Nanobody designs against Ignicoccus SufC

The surface covered by the nanobody was a largely helical patch, bordered by loops, on the FeS assembly ATPase SufC from Ignicoccus. Nothing was measured: all structures were predicted, and the effect of each substitution was judged by computation.

Target sequence: MRELQGLEVVDLWVSVGNKTILKGVNLKLPRGEFHALVGPNGAGKSTLAMTLAGYPGYKVVKGDILLDGESIKDLPPEERAKKGLAVLLQHPPELEGIRVAELLERLKGLYGCKDSVEDLLRRVGLPSDMAFRYVNVGFSGGERKRFDLARVIAMRPKIVVMDEPDSGVDVESIKRIADGIKWLLSQNAGVLVITHYRNILKYVKPHLVHVMIDGRIVKSGGPEILEVIEEKGFAGVVA

Starting nanobody: QVQLQESGGGLVQPGGSLRLSCAASGTIISISFMGWYRQAPGKERELVASIDSEGSTRYAESVEGRFTISRDNVKNTLYLQMNSLKPEDTAMYYCRDFNTNSWGQGTQVTVSS

Predicted starting complex, target first:
């Protein structure tokens, strides 16, 4: 049997409170591939993202999460990041009095990133003078999401999971986030985008699309699945 | 569907130069984020050079200063100028389009020593 180089979700069952939300999820994301996870609201997509991130309150009842064949399901978020898993959620970091350049230089040092602060900002379409601004002070929603991606790029991840990166932001920000995905792929990172709106998929084509309904992945296949969903809805995929 | 076709490989002596081309065709019109990879026998495929949507370039340490990536958006062609070639540059060279995640068939570069 061959060990996957990438992320593997194995028969994953997850409860939030007393309610089971994920009901046997299986997903393989090789490094260097870009996958999309789509599905209706309430399907469990954000629960998967939070569980992968290691957030409290998302109890793994059964199954496993493997990174390069090693279980990470019991690791806290910071240890998952050290092993190469980065998850972009819509959590604002608690930051006080730190400049963009200071934070990025610290991450570069910790993870051995050789890109300049200017290069990191440019990869997500942020101006170089942002390096001198305080983190999150005066950032638009799109600037926040792009900066969060620059932070992840500085961590040199093996796998990146992005929860709704195209939600609530303008088209230019979506294009710049897509460019960051292309950069990550060029570095042989695996990327999973969880998206309701699917707008970002117009700018970077996934290798595979996974459809989640009622806590299960019910279909996986090429990007042609997106056309079926557009024409016939999610019900058309199951039929 | 994007089709990528590499050309310009061949046999060259150490210190020599080659220019690789990658022609894009099919239903996709724009070449905006592209890269060159290479794979030597018994080794994994590695990124050699990339050019992003803004035209910014990046190179592997082993080729920096010797190789230059460029593109012509009118001809939909990606180039790799390879100077001061060394025996360790011997490999199959592939272009990749990151917009569609498409690969070419490859072109062989052999540097005899």
């Amino acid at each position: 049997m061959r060990e996957l180089q990438g992320l593997e979700v194995v028969d994953l069952w997850v409860s939030v409170g007393n309610k089971t939300i994920l009901k046997g999820v299986n997903l393989k994301l090789p490094r260097g591939e870009f996958h999309a996870l789509v599905g209706p609201n309430g399907a469990g997509k954000s629960t998967l993202a939070m569980t992968l991130a290691g957030y409290p309150g998302y109890k793994v009842v059964k199954g496993d999460i493997l990174l390069d064949g090693e279980s990470i399901k019991d690791l806290p978020p910071e240890e998952r990041a050290k092993k190469g898993l980065a998850v972009l959620l819509q959590h604002p970091p608690e930051l006080e009095g730190i400049r963009v350049a200071e934070l990025l230089e610290r991450l570069k040092g910790l993870y051995g990133c050789k890109d300049s602060v200017e290069d990191l900002l440019r990869r997500v379409g942020l101006p170089s003078d942002m390096a001198f601004r305080y983190v999150n002070v005066g950032f638009s929603g799109g600037e926040r999401k792009r900066f969060d991606l620059a932070r992840v790029i500085a961590m040199r991840p093996k796998i990146v999971v992005m929860d709704e990166p195209d939600s609530g932001v303008d088209v230019e920000s979506i294009k710049r986030i897509a460019d960051g995905i292309k950069w990550l792929l060029s570095q042989n990172a695996g990327v999973l985008v969880i998206t309701h709106y699917r707008n970002i998929l117009k700018y970077v084509k996934p290798h595979l699309v996974h459809v989640m309904i009622d806590g299960r992945i019910v279909k996986s296949g090429g990007p042609e699945i997106l056309e079926v969903i557009e024409e016939k809805g999610f019900a058309g995929v199951v039929a | 569907q994007v089709q990528l076709q590499e050309s310009g490989g061949g046999l060259v002596q150490p210190g020599g130069s080659l220019r690789l081309s990658c022609a894009a065709s099919g239903t996709i019109i724009s070449i905006s984020f592209m890269g060159w990879y290479r794979q030597a026998p018994g080794k994994e495929r590695e990124l050699v050079a990339s050019i992003d949507s803004e035209g910014s370039t990046r190179y592997a340490e082993s080729v920096e200063g010797r190789f230059t990536i460029s593109r012509d958006n009118v001809k939909n062609t990606l180039y790799l100028q390879m100077n001061s070639l060394k025996p360790e540059d011997t490999a199959m060279y592939y272009c990749r389009d990151f917009n569609t995640n498409s690969w070419g068939q490859g072109t062989q570069v052999t540097v005899s020593s």

Residues were numbered sequentially along each chain, without an antibody scheme. At the start, binder Phe33 in CDR1, Leu47 in the framework and Phe98 in CDR3 covered the target's helical stretch from Lys182 to Ser186. CDR2 faced charged target residues, including Arg122 and Arg176, while CDR3 also reached the target loop bearing Lys205 and His207. Each design was made by substitution in the best nanobody so far, called the parent sequence.

Design 1. Ser32 to Val and Asp52 to Phe gave a design expected to be a weaker binder than the starting sequence. In CDR2, Asp52 had formed a salt bridge with target Arg122, whereas Ser32 in CDR1 had no lasting contact. The variant could not be placed reliably. Losing the charge pair was a plausible cause, though neither substitution was tested alone.

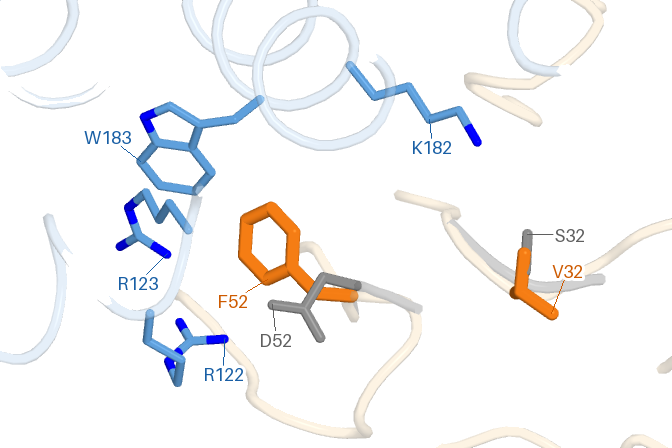
Asp52 to Phe and Ser32 to Val overlaid on the parent pose, with old side chains gray, new ones orange, and target Arg122, Arg123, Lys182 and Trp183 blue. Dashes in these pictures mark polar contacts in a single prediction; the text follows the consensus of the predictions, so the two can differ.

Design 2. With Ser30 to Gly and Ser56 to Met, the nanobody was expected to be a stronger binder. Ser56 in CDR2 had hydrogen bonded to target Arg122; methionine instead lay against target Asp119, Arg122 and Arg123. Its long, flexible side chain may have suited their hydrocarbon portions. Position 30 stayed clear of the target, but could have contributed indirectly. Both substitutions entered the parent sequence.

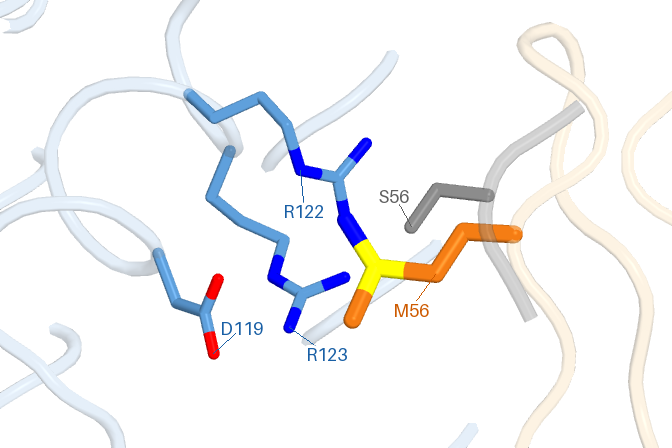
Ser56 to Met beside target Asp119, Arg122 and Arg123.

Design 3. Phe33 to Leu with Thr100 to Ser was expected to make a much weaker binder than the parent sequence. The Phe33 ring had rested against target Lys182, Trp183 and Ser186, while Thr100 in CDR3 only grazed target Lys205. No dependable binding arrangement emerged. The smaller leucine may have covered the helix poorly, although its effect was not isolated.

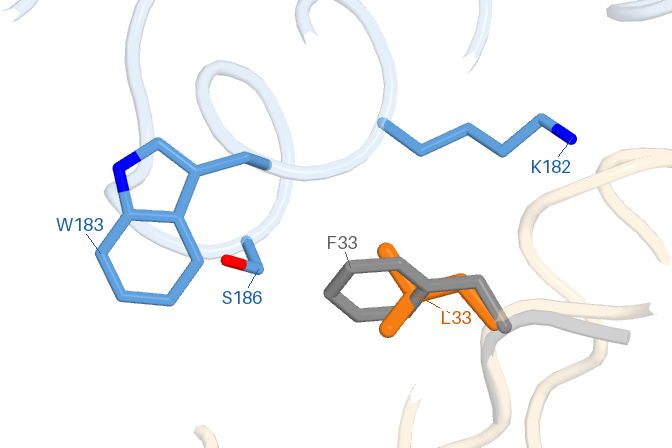
Phe33 to Leu on the parent pose, with target Lys182, Trp183 and Ser186.

Design 4. Phe98 to Gln, made alone, yielded what was expected to be a far weaker binder. Phenylalanine had nestled against target Lys182, Leu185 and Ser186, and with glutamine the nanobody's position became uncertain. A polar amide probably could not replace the ring's broad, nonpolar face.

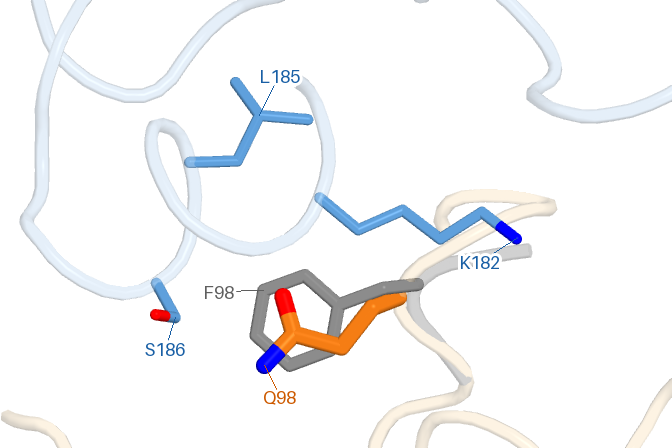
Phe98 to Gln on the parent pose, with target Lys182, Leu185 and Ser186.

Design 5. After Arg58 to Ile, Asn99 to Ser and Asn101 to Arg, a much weaker binder was expected. Arg58 in CDR2 had paired with target Asp115 and leaned on target Trp183, close to the like charge of target Arg123. In CDR3, Asn99 and Asn101 had hydrogen bonded to target Lys182 and His207, respectively. With both loops altered and no trustworthy pose, the cause remained unresolved.

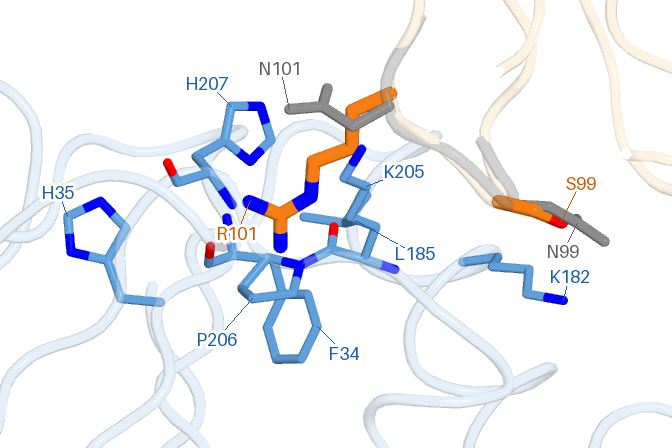
Asn101 to Arg and Asn99 to Ser on the parent pose, near target Lys182, Lys205 and His207.

Design 6. The design carrying Ser53 to Ala and Thr100 to Ile was expected to be a far weaker binder. Ser53 in CDR2 had only brushed target Asp179, as Thr100 had target Lys205, yet the variant lacked a reliable placement. Such marginal contacts did not explain so large a decline.

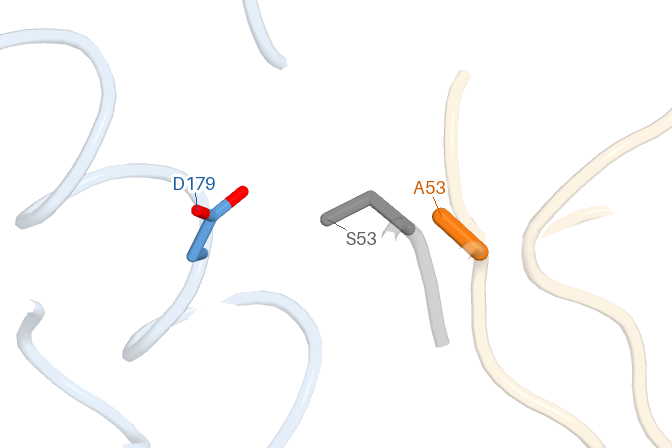
Ser53 to Ala beside target Asp179.

Design 7. Ser53 to Gly, Phe98 to Tyr and Asn99 to Lys together were expected to produce a much weaker binder. The new contacts could not be established. Tyrosine added a hydroxyl to the ring that had met target Leu185, lysine put a positive charge where asparagine had hydrogen bonded to target Lys182, and glycine may have loosened CDR2. Any of these could have contributed.

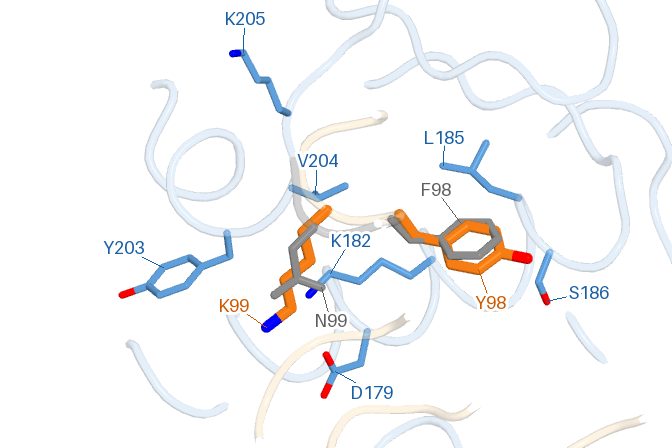
Asn99 to Lys and Phe98 to Tyr on the parent pose, near target Lys182, Leu185, Ser186 and Lys205.

Design 8. Phe98 to Asp left a nanobody expected to be a far weaker binder. No convincing complex was predicted. A short carboxylate would cover little of target Lys182, Leu185 and Ser186 and be costly to bury, even beside a lysine. Like glutamine, it suggested a need for nonpolar bulk here.

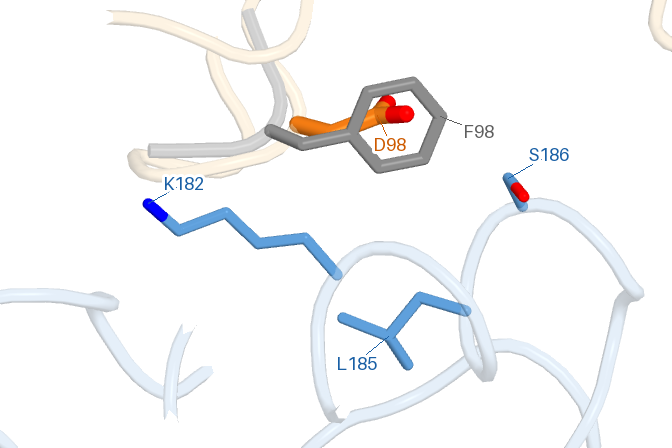
Phe98 to Asp on the parent pose, with target Lys182, Leu185 and Ser186.

Design 9. From Phe33 to Pro and Asn99 to Asp, a much weaker binder was expected. Both original residues had touched target Lys182, and the variant's pose was uncertain. Proline removed the aromatic ring and restricted the backbone. Aspartate might have attracted the lysine, but any such benefit was apparently outweighed.

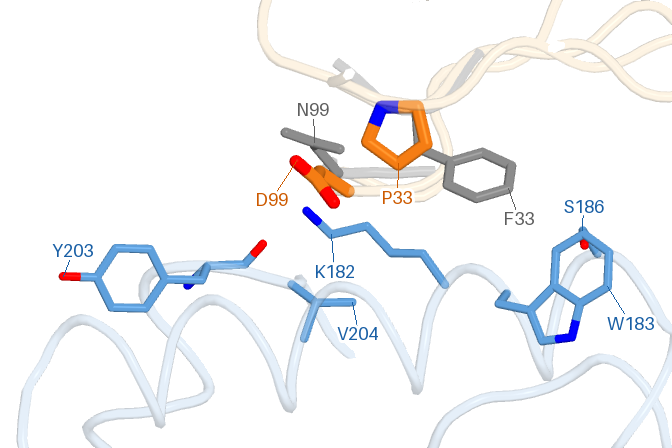
Asn99 to Asp and Phe33 to Pro on the parent pose, near target Lys182, Trp183 and Ser186.

Design 10. Arg58 to Asn, made alone, was expected to give a much stronger binder. Asparagine kept the contact with target Trp183 and gave up the salt bridge to target Asp115, but no longer held a positive charge near target Arg123. Relief of that repulsion probably mattered more than the lost pairing. Elsewhere, binder Phe33 drew away from target Ser186, and binder Asn99 sat less snugly against target Lys182. This design became the parent sequence.

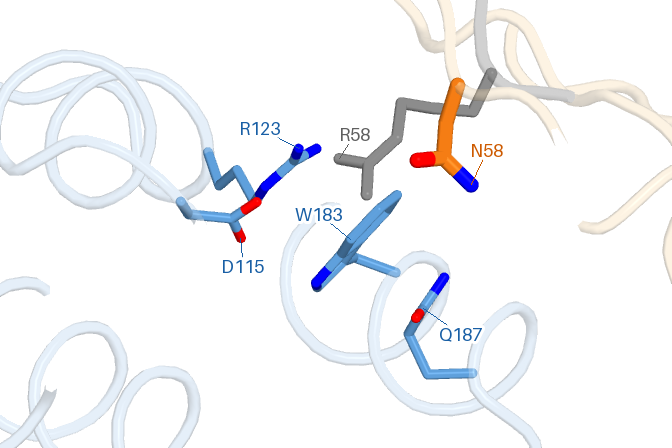
Arg58 to Asn among target Asp115, Arg123, Trp183 and Gln187.

Design 11. With Ser50 to Pro, Gly55 to Leu and Asn99 to Ser, the design was expected to be a weaker binder than the new parent sequence. In CDR2, proline pressed against target Trp183 and Ser186, where serine had only skimmed the tryptophan, and Leu55 lost glycine's faint contact with target Arg122. Binder Ser99 preserved the hydrogen bond to target Lys182 and the backbone pairing with target Lys205. The contacts offered no clear explanation for the decline.

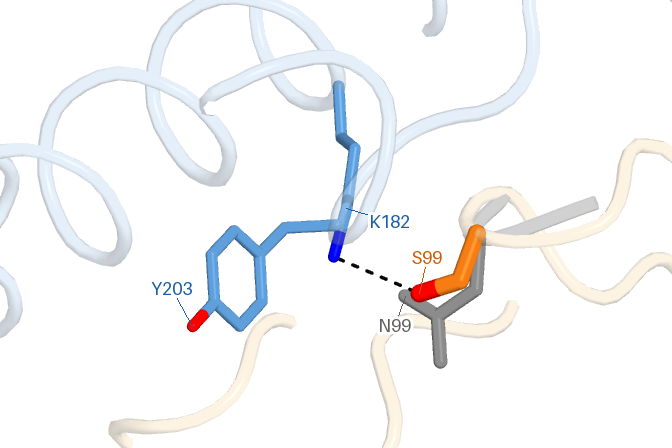
Asn99 to Ser beside target Lys182 and Tyr203.

Design 12. Ser50 to Pro, Ser53 to Gly and Glu54 to Val were expected to yield a far weaker binder. Proline again met target Trp183 and Ser186, but Gly53 lost serine's hydrogen bond to target Asp179. Glu54 had made a salt bridge with target Arg176 and a backbone hydrogen bond to target Arg122; valine merely grazed Arg176. These polar losses may have outweighed the gains, including a salt bridge from binder Asp52 to target Arg123.

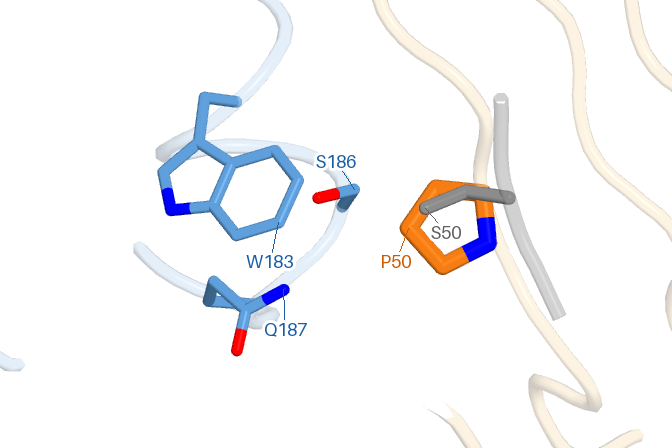
Ser50 to Pro beside target Trp183, Ser186 and Gln187.

Design 13. Ile31 to Thr was expected to leave binding about the same. Neither side chain at this CDR1 position engaged the target consistently, which may explain the tolerance. Elsewhere, binder Phe33 regained target Ser186, binder Asn99 settled against target Lys182, and binder Asn101 switched its hydrogen bond from the target's Lys205 backbone to His207. The parent sequence was retained.

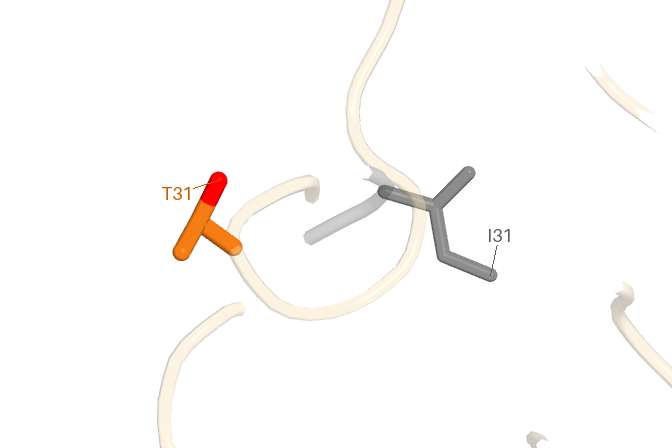
Ile31 to Thr, with the parent laid onto the new pose and no target residue near enough to draw.

Design 14. Phe33 to Tyr gave a design expected to be a weaker binder. Phenylalanine had lain against target Lys182 and Trp183. Tyrosine instead contacted target Asp179 and Lys182 and hydrogen bonded to the backbone of that tryptophan. The new bond apparently did not repay the lost nonpolar contact or the cost of removing the hydroxyl from water.

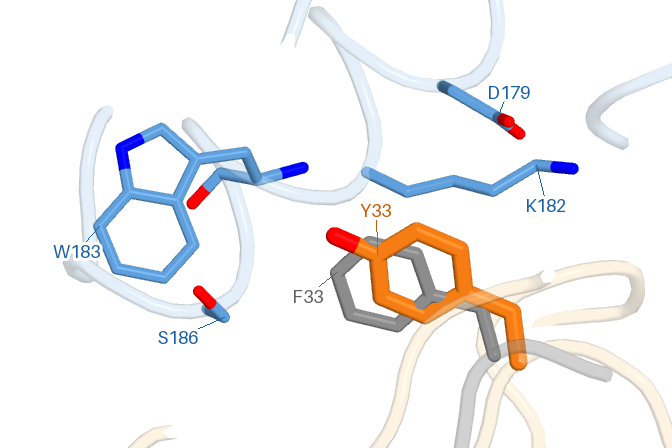
Phe33 to Tyr among target Asp179, Lys182, Trp183 and Ser186.

Design 15. After Ile31 to Thr, Ser32 to Asn and Glu54 to Asp, a stronger binder was expected. Neither CDR1 position had a persistent target contact, before or after. Asp54 kept the salt bridge to target Arg176 but not the backbone hydrogen bond to target Arg122, and binder Ser53 lost its bond to target Asp179. The shifts seen in design 13 recurred. A shorter acid or altered CDR1 shape may have helped, but the contacts did not settle this. All three substitutions were carried forward.

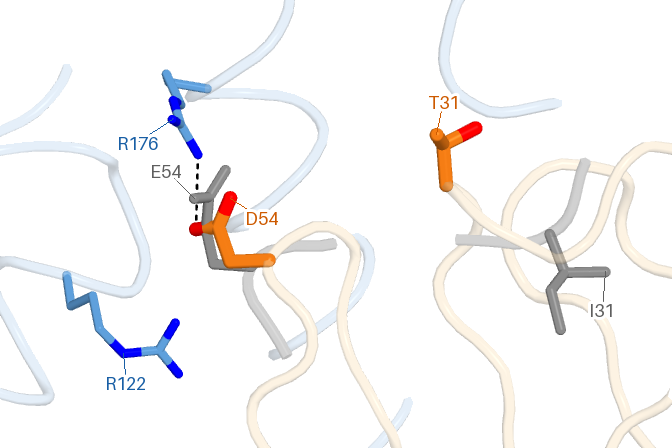
Glu54 to Asp and Ile31 to Thr, with target Arg122 and Arg176.

Design 16. Phe33 to Ile with Asp54 to Asn was expected to make a much weaker binder. Isoleucine replaced the ring spanning target Lys182, Trp183 and Ser186, while asparagine removed the charge paired with target Arg176. The variant could not be positioned with confidence, and either loss might have been responsible.

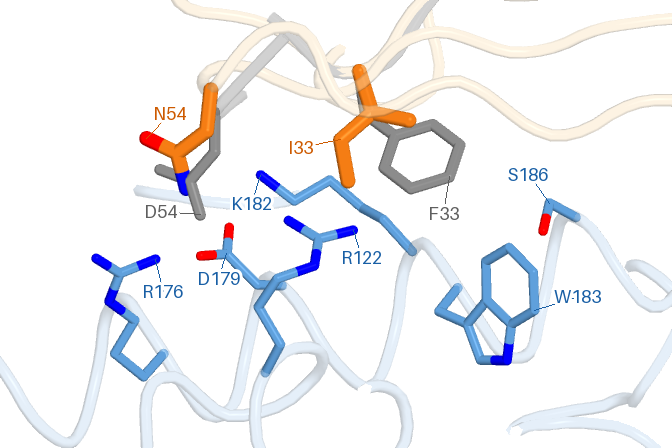
Phe33 to Ile and Asp54 to Asn on the parent pose, near target Arg176, Lys182, Trp183 and Ser186.

Design 15 was the best overall, with a confidently modelled interface, and was expected to be a much stronger binder than the start. It carried Ser30 to Gly, Ile31 to Thr, Ser32 to Asn, Glu54 to Asp, Ser56 to Met and Arg58 to Asn.

Final nanobody: QVQLQESGGGLVQPGGSLRLSCAASGTIIGTNFMGWYRQAPGKERELVASIDSDGMTNYAESVEGRFTISRDNVKNTLYLQMNSLKPEDTAMYYCRDFNTNSWGQGTQVTVSS

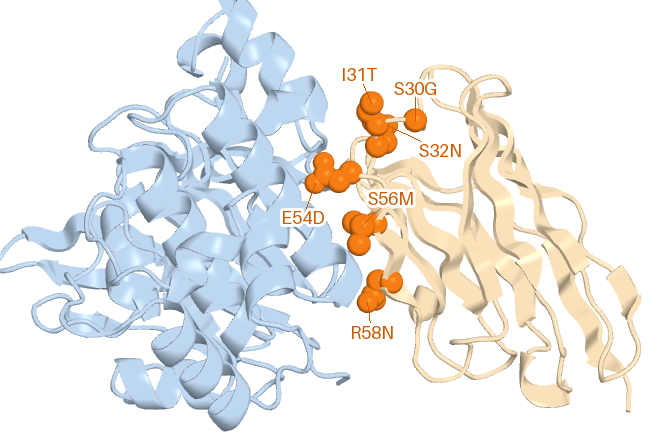
The final complex, with the target pale blue, the binder pale orange and side chains differing from the start as orange spheres.

For this target, the predictions favored phenylalanines at binder positions 33 and 98, covering target Lys182, Trp183, Leu185 and Ser186 alongside binder Leu47. In CDR2 they favored neutral asparagine at 58. Less directly, since these positions changed only alongside others, they supported an acid at 52 for target Arg122 and Arg123, an acid at 54 for target Arg176, and methionine at 56 against target Arg122. Binder Asn99 and Asn101 supplied hydrogen bonds to target Lys182, the Lys205 backbone and His207. The predictions argued most clearly against a polar or charged replacement at binder position 98, an added hydroxyl at 33, and a positive charge at 58, even one that formed a salt bridge.